The target is the alpha subunit of DNA-directed RNA polymerase from Sphingobacterium, possibly a single domain of it: MNPSEIISKLKELQARGEHMVSISELLDFIQRRNEELLYGVDLFNERFSLDPQLVTLLNDHGINTVGDLCSKSITDLLRIKSFGKRRGYQIYDFLRQFNLKLAP

The starting design is an 87-residue minibinder: HKYTISIEKLLKKLKGKSPVEQFKIAVSSLFKALKEDIKSGQIKKNKVLLDKAEKTANKIVNGEYKSLEEMQSLIAEFVKTYKKILQ

Modelled complex:
């Protein structure tokens, strides 16, 4: 089961006896589902504006998708050789574009 | 008051739809509810934010984007704008 699906969440509420979903709750679900929509997308996607050398570096360390990237903290990334503050800013700027963030 | 959406009605609209169409239906339903709540006075009208939410919702619903990434950005902007209106 995909716990992030809009249908799955609504069915879960219905199974609990709920008849209505709050606007705030629905907005939060849509936000979360929207963020997860990109998790499987390769960082080498031609529509991303990421520096190819940065993507290659990430790929060399097993970070291949947006979801892989979001699973890392800034501390995790800074342990990578050649990954300094400038590349950290590039990653923050990229993720903010999609309302995503690194792990705490 | 209209702070909620019927689960049964929404499920009927979403049934059998692709993930992309589910987002469009959800956005359409949310924006309709927003307009109704503003008309009834339950939400304070903010013309700038409402115009932004409307433009963003229309682009999503009408498929006025060129990639999944652009659609995701529009959805994020719609949610953000809606939340600002609710504040």
């Amino acid at each position: 089961m995909n716990p992030s699906e809009i249908i799955s969440k609504l069915k879960e509420l219905q199974a609990r006896g709920e008849h209505m979903v709050s606007i705030s709750e629905l907005l939060d679900f849509i936000q979360r589902r929207n963020e997860e929509l990109l998790y499987g997308v390769d960082l080498f996607n031609e529509r991303f504006s990421l520096d190819p050398q940065l993507v290659t570096l990430l790929n060399d360390h097993g970070i291949n998708t947006v979801g892989d990237l979001c699973s890392k903290s800034i501390t995790d990334l800074l342990r990578i050789k050649s990954f300094g503050k400038r590349r950290g800013y590039q990653i923050y700027d990229f993720l903010r574009q999609f309302n995503l963030k690194l792990a705490p | 008051h209209k702070y909620t959406i019927s689960i049964e009605k929404l499920l009927k609209k979403l049934k059998g739809k692709s993930p992309v169409e589910q987002f469009k239906i959800a956005v359409s339903s949310l924006f309709k509810a927003l307009k109704e709540d503003i008309k009834s006075g339950q939400i304070k009208k903010n013309k700038v934010l409402l115009d932004k939410a409307e433009k963003t919702a229309n682009k999503i619903v009408n498929g006025e984007y060129k990639s999944l990434e652009e659609m995701q950005s529009l959805i994020a902007e719609f949610v953000k704008t809606y939340k600002k209106i609710l504040q």

The site is a largely hydrophobic helical face, including target I7, L10, I23, L26, L27 and I30, bordered by a short strand at M20 to S22 and a more polar region around N34, N45 and F98. The binder pairs with the strand and lays helices across the rest. All structures and changes in binding here are predicted, not measured. Each candidate carries mutations in the binder and is compared with the incumbent, the best design so far.

Is the L14→W candidate predicted to bind less well than the starting design?

Result: No, about as well. Leucine touches target I7, and tryptophan extends that to I6 and L10, but binder L11 and K83 lose contacts. There seems to be room for bulk here, without a reward for it. The starting design stays.

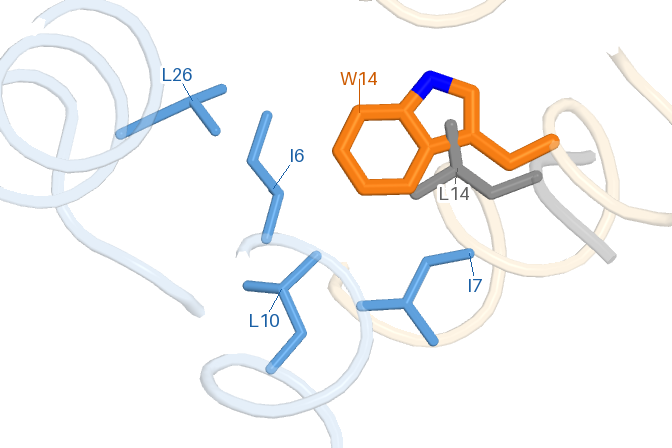
L14→W beside target I6, I7, L10 and L26, with the old side chain gray, the new one orange and target residues blue. Throughout, dashed lines are the polar contacts of just the one model drawn; some don't hold up in repeat predictions, and the text doesn't count them.

Up, down or flat: where does F23→Y + L68→A send predicted binding?

Result: Far down, with no reliable pose. Binder F23 normally lies against target I30, R33, N34 and L37, and binder L68 also covers L37. Adding a hydroxyl to one and shortening the other may spoil this patch, though their effects cannot be separated. Both are dropped.

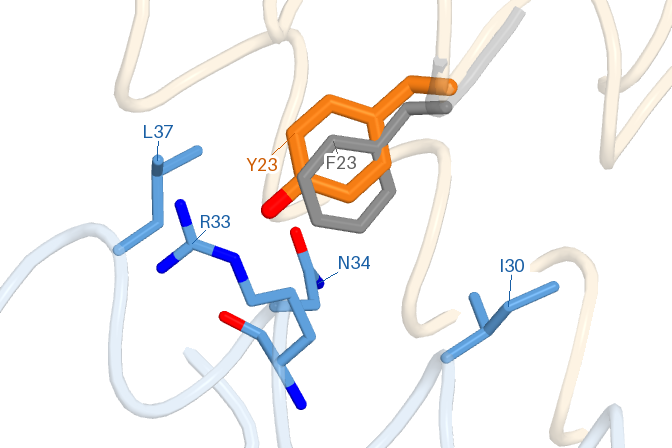
F23→Y laid onto the earlier pose, near target I30, R33, N34 and L37.

In which direction, if any, does A26→L + Y82→Q move computed binding?

Result: There is little movement, and neither is kept. Leucine adds target I6 and L26 to alanine's contact with I30, while glutamine keeps target L27 but gives up I23. The gain and loss may cancel.

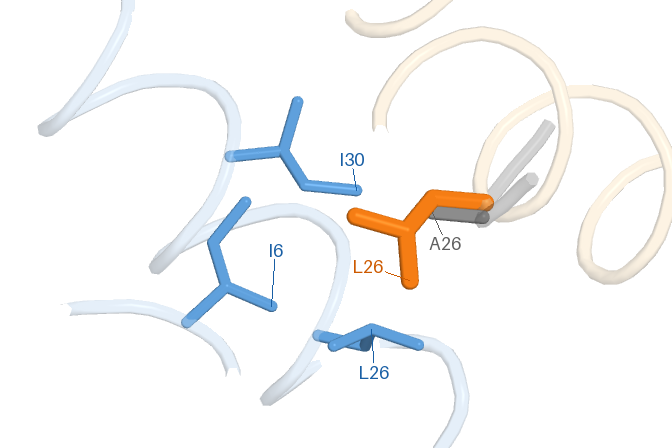
A26→L with target I6, L26 and I30.

How does Q72→E + A76→H fare against the incumbent in the prediction?

Result: It fares worse and is dropped. Binder Q72 rests on target F98 and hydrogen-bonds to its backbone. Glutamate, which cannot donate a side-chain hydrogen bond, loses both contacts. Histidine reaches target N99, but its share in the outcome is unknown.

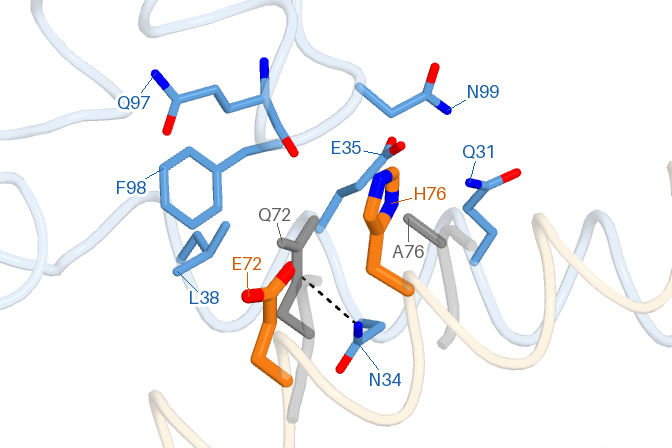
Q72→E + A76→H among target N34, L38, F98 and N99.

What would you expect Y3→L to do to binding strength?

Result: Probably weaken it greatly, since no dependable pose emerges. Binder Y3, in a loop just before the strand, forms a backbone hydrogen bond with target I23. Leucine could do the same, so the contacts do not explain the loss. Tyrosine stays.

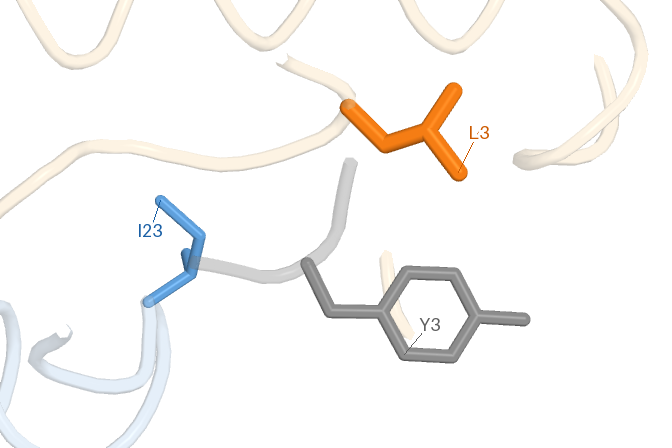
Y3→L laid onto the earlier pose, next to target I23.

Is Q22→D expected to bind less well than the incumbent?

Result: No, about equally well. This helical position trades packing against target I7 for a hydrogen bond to S4, while binder F23, L30 and K83 lose contacts. The mutation is not kept.

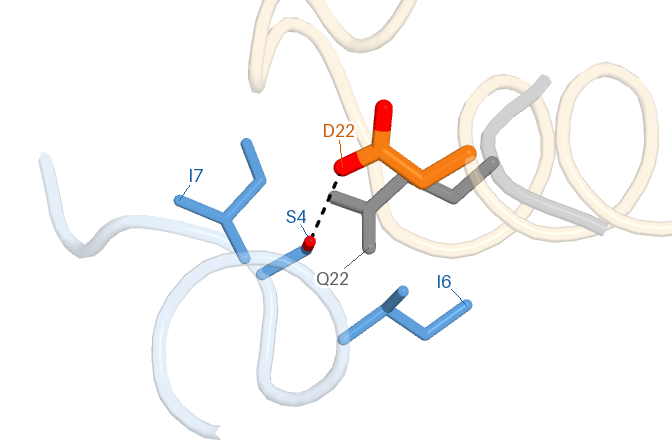
Q22→D with target S4, I6 and I7.

Does predicted binding go up, down or stay flat with Q22→M + F23→Y + V79→Q?

Result: Far down, and the pose shifts. Methionine meets target P3, I6 and I7, and glutamine hydrogen-bonds to target S24 and D28, but tyrosine leaves R33, N34 and L37. F23→Y has now appeared in two large losses, making it a suspect, though never tested alone. All are discarded.

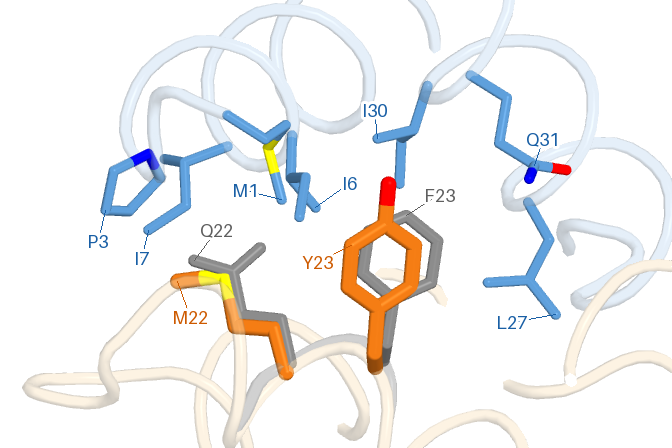
F23→Y + Q22→M, with the old binder laid onto the new pose, near target M1, P3, I6, I7, L27 and I30.

Which way, if either, does modelled binding move with Y3→P + E8→K + E77→Q?

Result: Sharply upward, and this candidate becomes the incumbent. Proline keeps the backbone bond to target I23 and also packs against it, perhaps stiffening the approach to the strand. Binder Q77 gains a hydrogen bond to the backbone of target Q97, while K8, like the glutamate before it, only grazes target H19. No single mutation can take the credit.

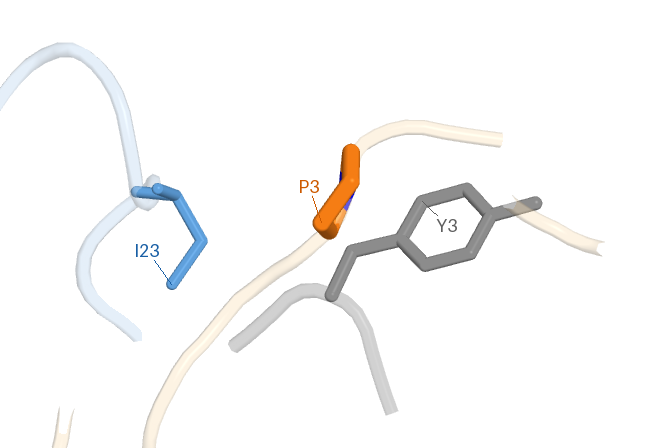
Y3→P beside target I23.

How is P19→D predicted to fare?

Result: Better, and it is carried forward. Proline, early in the binder's second helix, has no lasting contact. Aspartate forms a salt bridge with target R33 and touches L37, so pairing a charge at the rim of the hydrophobic face is the likely benefit.

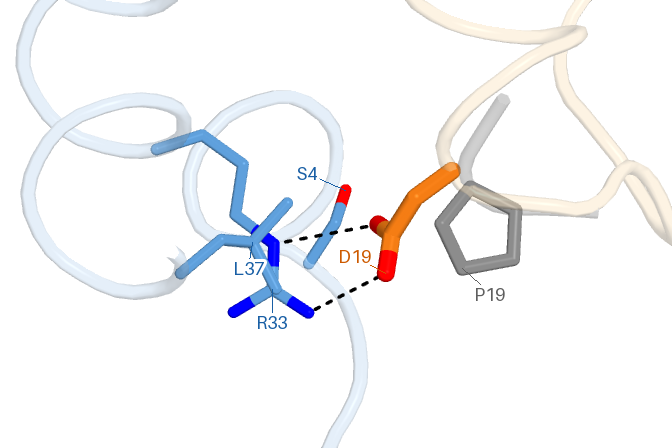
P19→D with target S4, R33 and L37.

What, if anything, should L14→M + Q72→H do to binding?

Result: Probably strengthen it, and both join the incumbent. Flexible methionine covers target I6 and L10 as well as I7. Histidine preserves the hydrogen bonds to target N34 and the packing against L38 and F98, and adds L37. Tryptophan at 14 reached the same residues without benefit, which hints at histidine's importance but does not establish it.

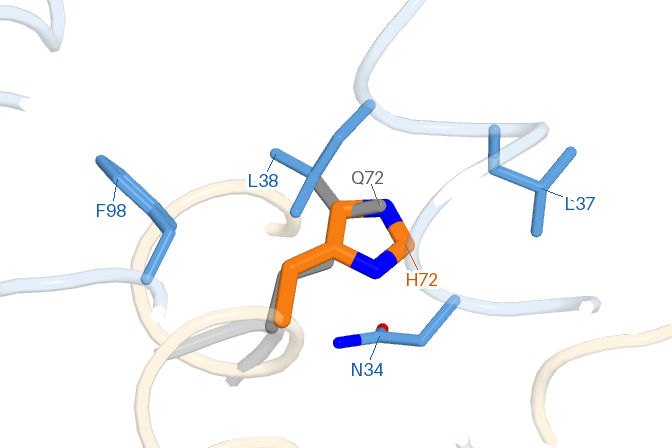
Q72→H among target N34, L37, L38 and F98.

Is A76→G predicted to bind less well than the incumbent?

Result: Yes, far less well. In the incumbent, this alanine's methyl group rests against target F98, whereas glycine merely brushes N34. Losing that contact, and perhaps loosening the binder's fourth helix, could explain the cost. Alanine stays.

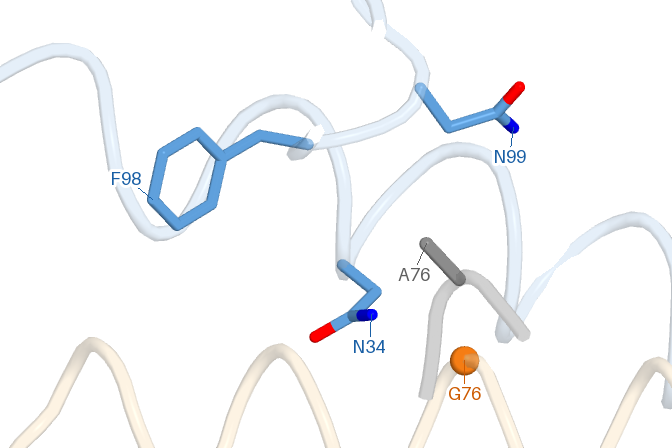
A76→G near target N34, F98 and N99.

Up, down or flat: what is the forecast for L11→A?

Result: Flat. Binder L11 touches target I7, L10, K11 and Q14, and alanine gives up nearly all of that. Despite its reach, this leucine appears dispensable, though the incumbent retains it.

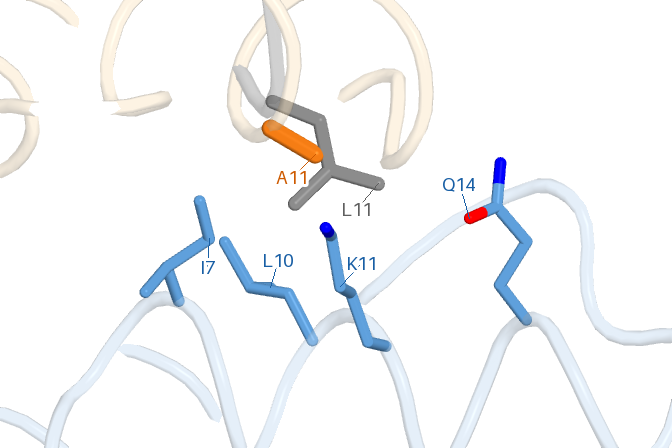
L11→A with target I7, L10, K11 and Q14.

What direction does computed binding take with I7→H + K15→E + E69→R?

Result: Steeply downward, so none is kept. Histidine replaces an isoleucine nestled between the target's helix and strand, gaining backbone hydrogen bonds but losing target L10. Glutamate pairs with target K11, and arginine pairs with target E46 while abandoning N45, R47 and F48. The new salt bridges apparently cannot make up for what is disturbed.

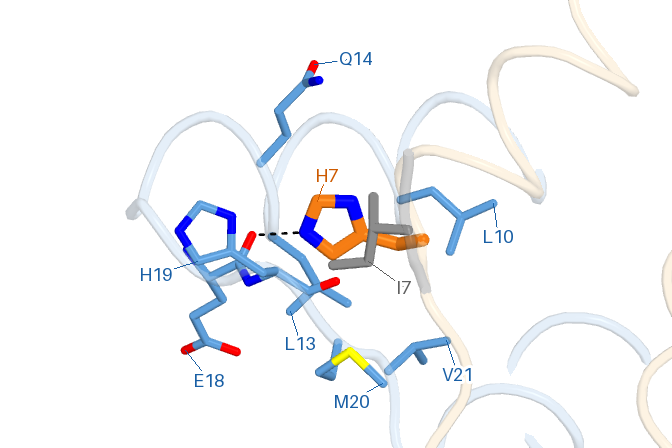
I7→H among target L10, L13, E18, H19, M20 and V21.

How does D19→E + E69→G + A76→V compare with the incumbent in the model?

Result: It fares far worse and is dropped. Glutamate keeps the salt bridge to target R33 but loses L37 and presses against the like-charged E5. Glycine gives up target N45, R47 and F48, and valine puts a branched side chain against F98. Any of these could contribute.

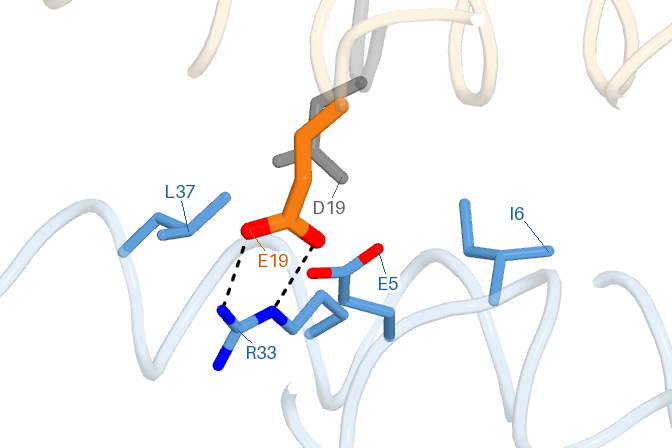
D19→E with target E5, I6, R33 and L37.

What would you expect of binding with L30→M + S73→V + A76→F?

Result: Probably a large loss, leaving the incumbent in place. Methionine keeps leucine's partners, target I23, L26 and L27. Valine loses serine's hydrogen bond to the backbone of target Q97, and phenylalanine spreads across Q97, F98 and N99. Space here may be tight, although larger residues at 76 are only tested alongside other mutations.

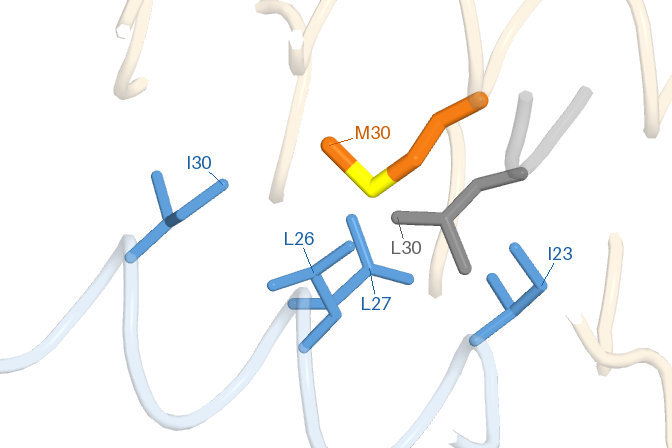
L30→M against target I23, L26, L27 and I30.

Is A26→G + I75→V + L86→E expected to bind less well?

Result: No, about as well, and the incumbent stands. Glycine largely withdraws from target L26 and I30, valine still meets N34, and position 86 remains at the fringe of I23 and L27. These positions seem forgiving.

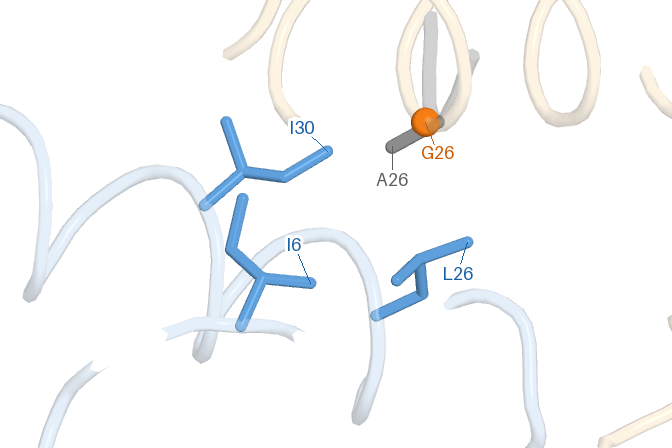
A26→G near target I6, L26 and I30.

Is predicted binding up, down or flat with I5→Q + F23→R + V79→E?

Result: Far down, without a trustworthy pose, and all are rejected. Binder I5 packs against target I23, F23 against I30 and L37, and V79 against L27 and I30. Polar or charged replacements probably suit these greasy surfaces poorly, and the new charges could also be repelled by target R33 and D28.

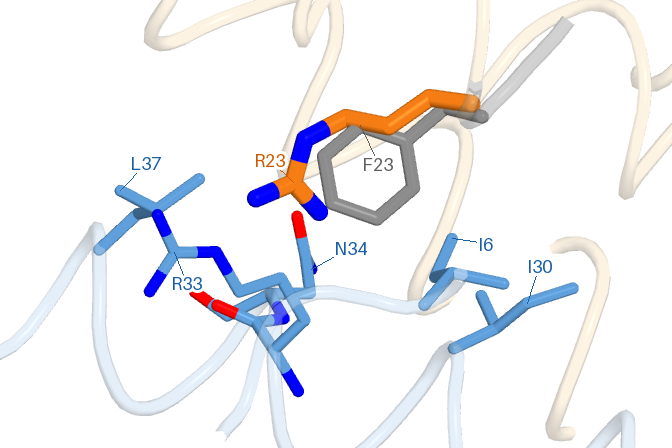
F23→R laid onto the earlier pose, near target I6, I30, R33, N34 and L37.

The best design, predicted to bind far better than the start, carries Y3→P + E8→K + L14→M + P19→D + Q72→H + E77→Q: HKPTISIKKLLKKMKGKSDVEQFKIAVSSLFKALKEDIKSGQIKKNKVLLDKAEKTANKIVNGEYKSLEEMHSLIAQFVKTYKKILQ

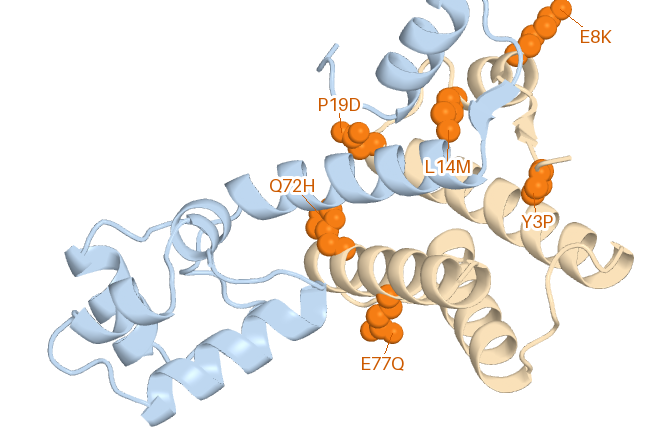
The final complex, with the target pale blue, the binder pale orange and side chains changed from the start as orange spheres.

The predictions favor a binder that pairs its backbone with target H19 and V21 and covers the helical face with hydrophobic side chains: binder I5, I7, F23, L30 and V79, with proline at 3 and methionine at 14 alongside. At the rim they favor aspartate at 19 facing target R33, histidine at 72 between target N34 and F98, and a small alanine at 76 against F98. Binder E69 and S73 supply polar contacts that look worth keeping, while positions 11, 26, 75 and 86 appear tolerant.

They disfavor leucine at 3 and glycine at 76. On the weaker evidence of combined mutations, they also disfavor bulk at 76, replacing F23 or E69, and polar substitutions in the hydrophobic center. Extra contacts alone do not reliably improve predicted binding.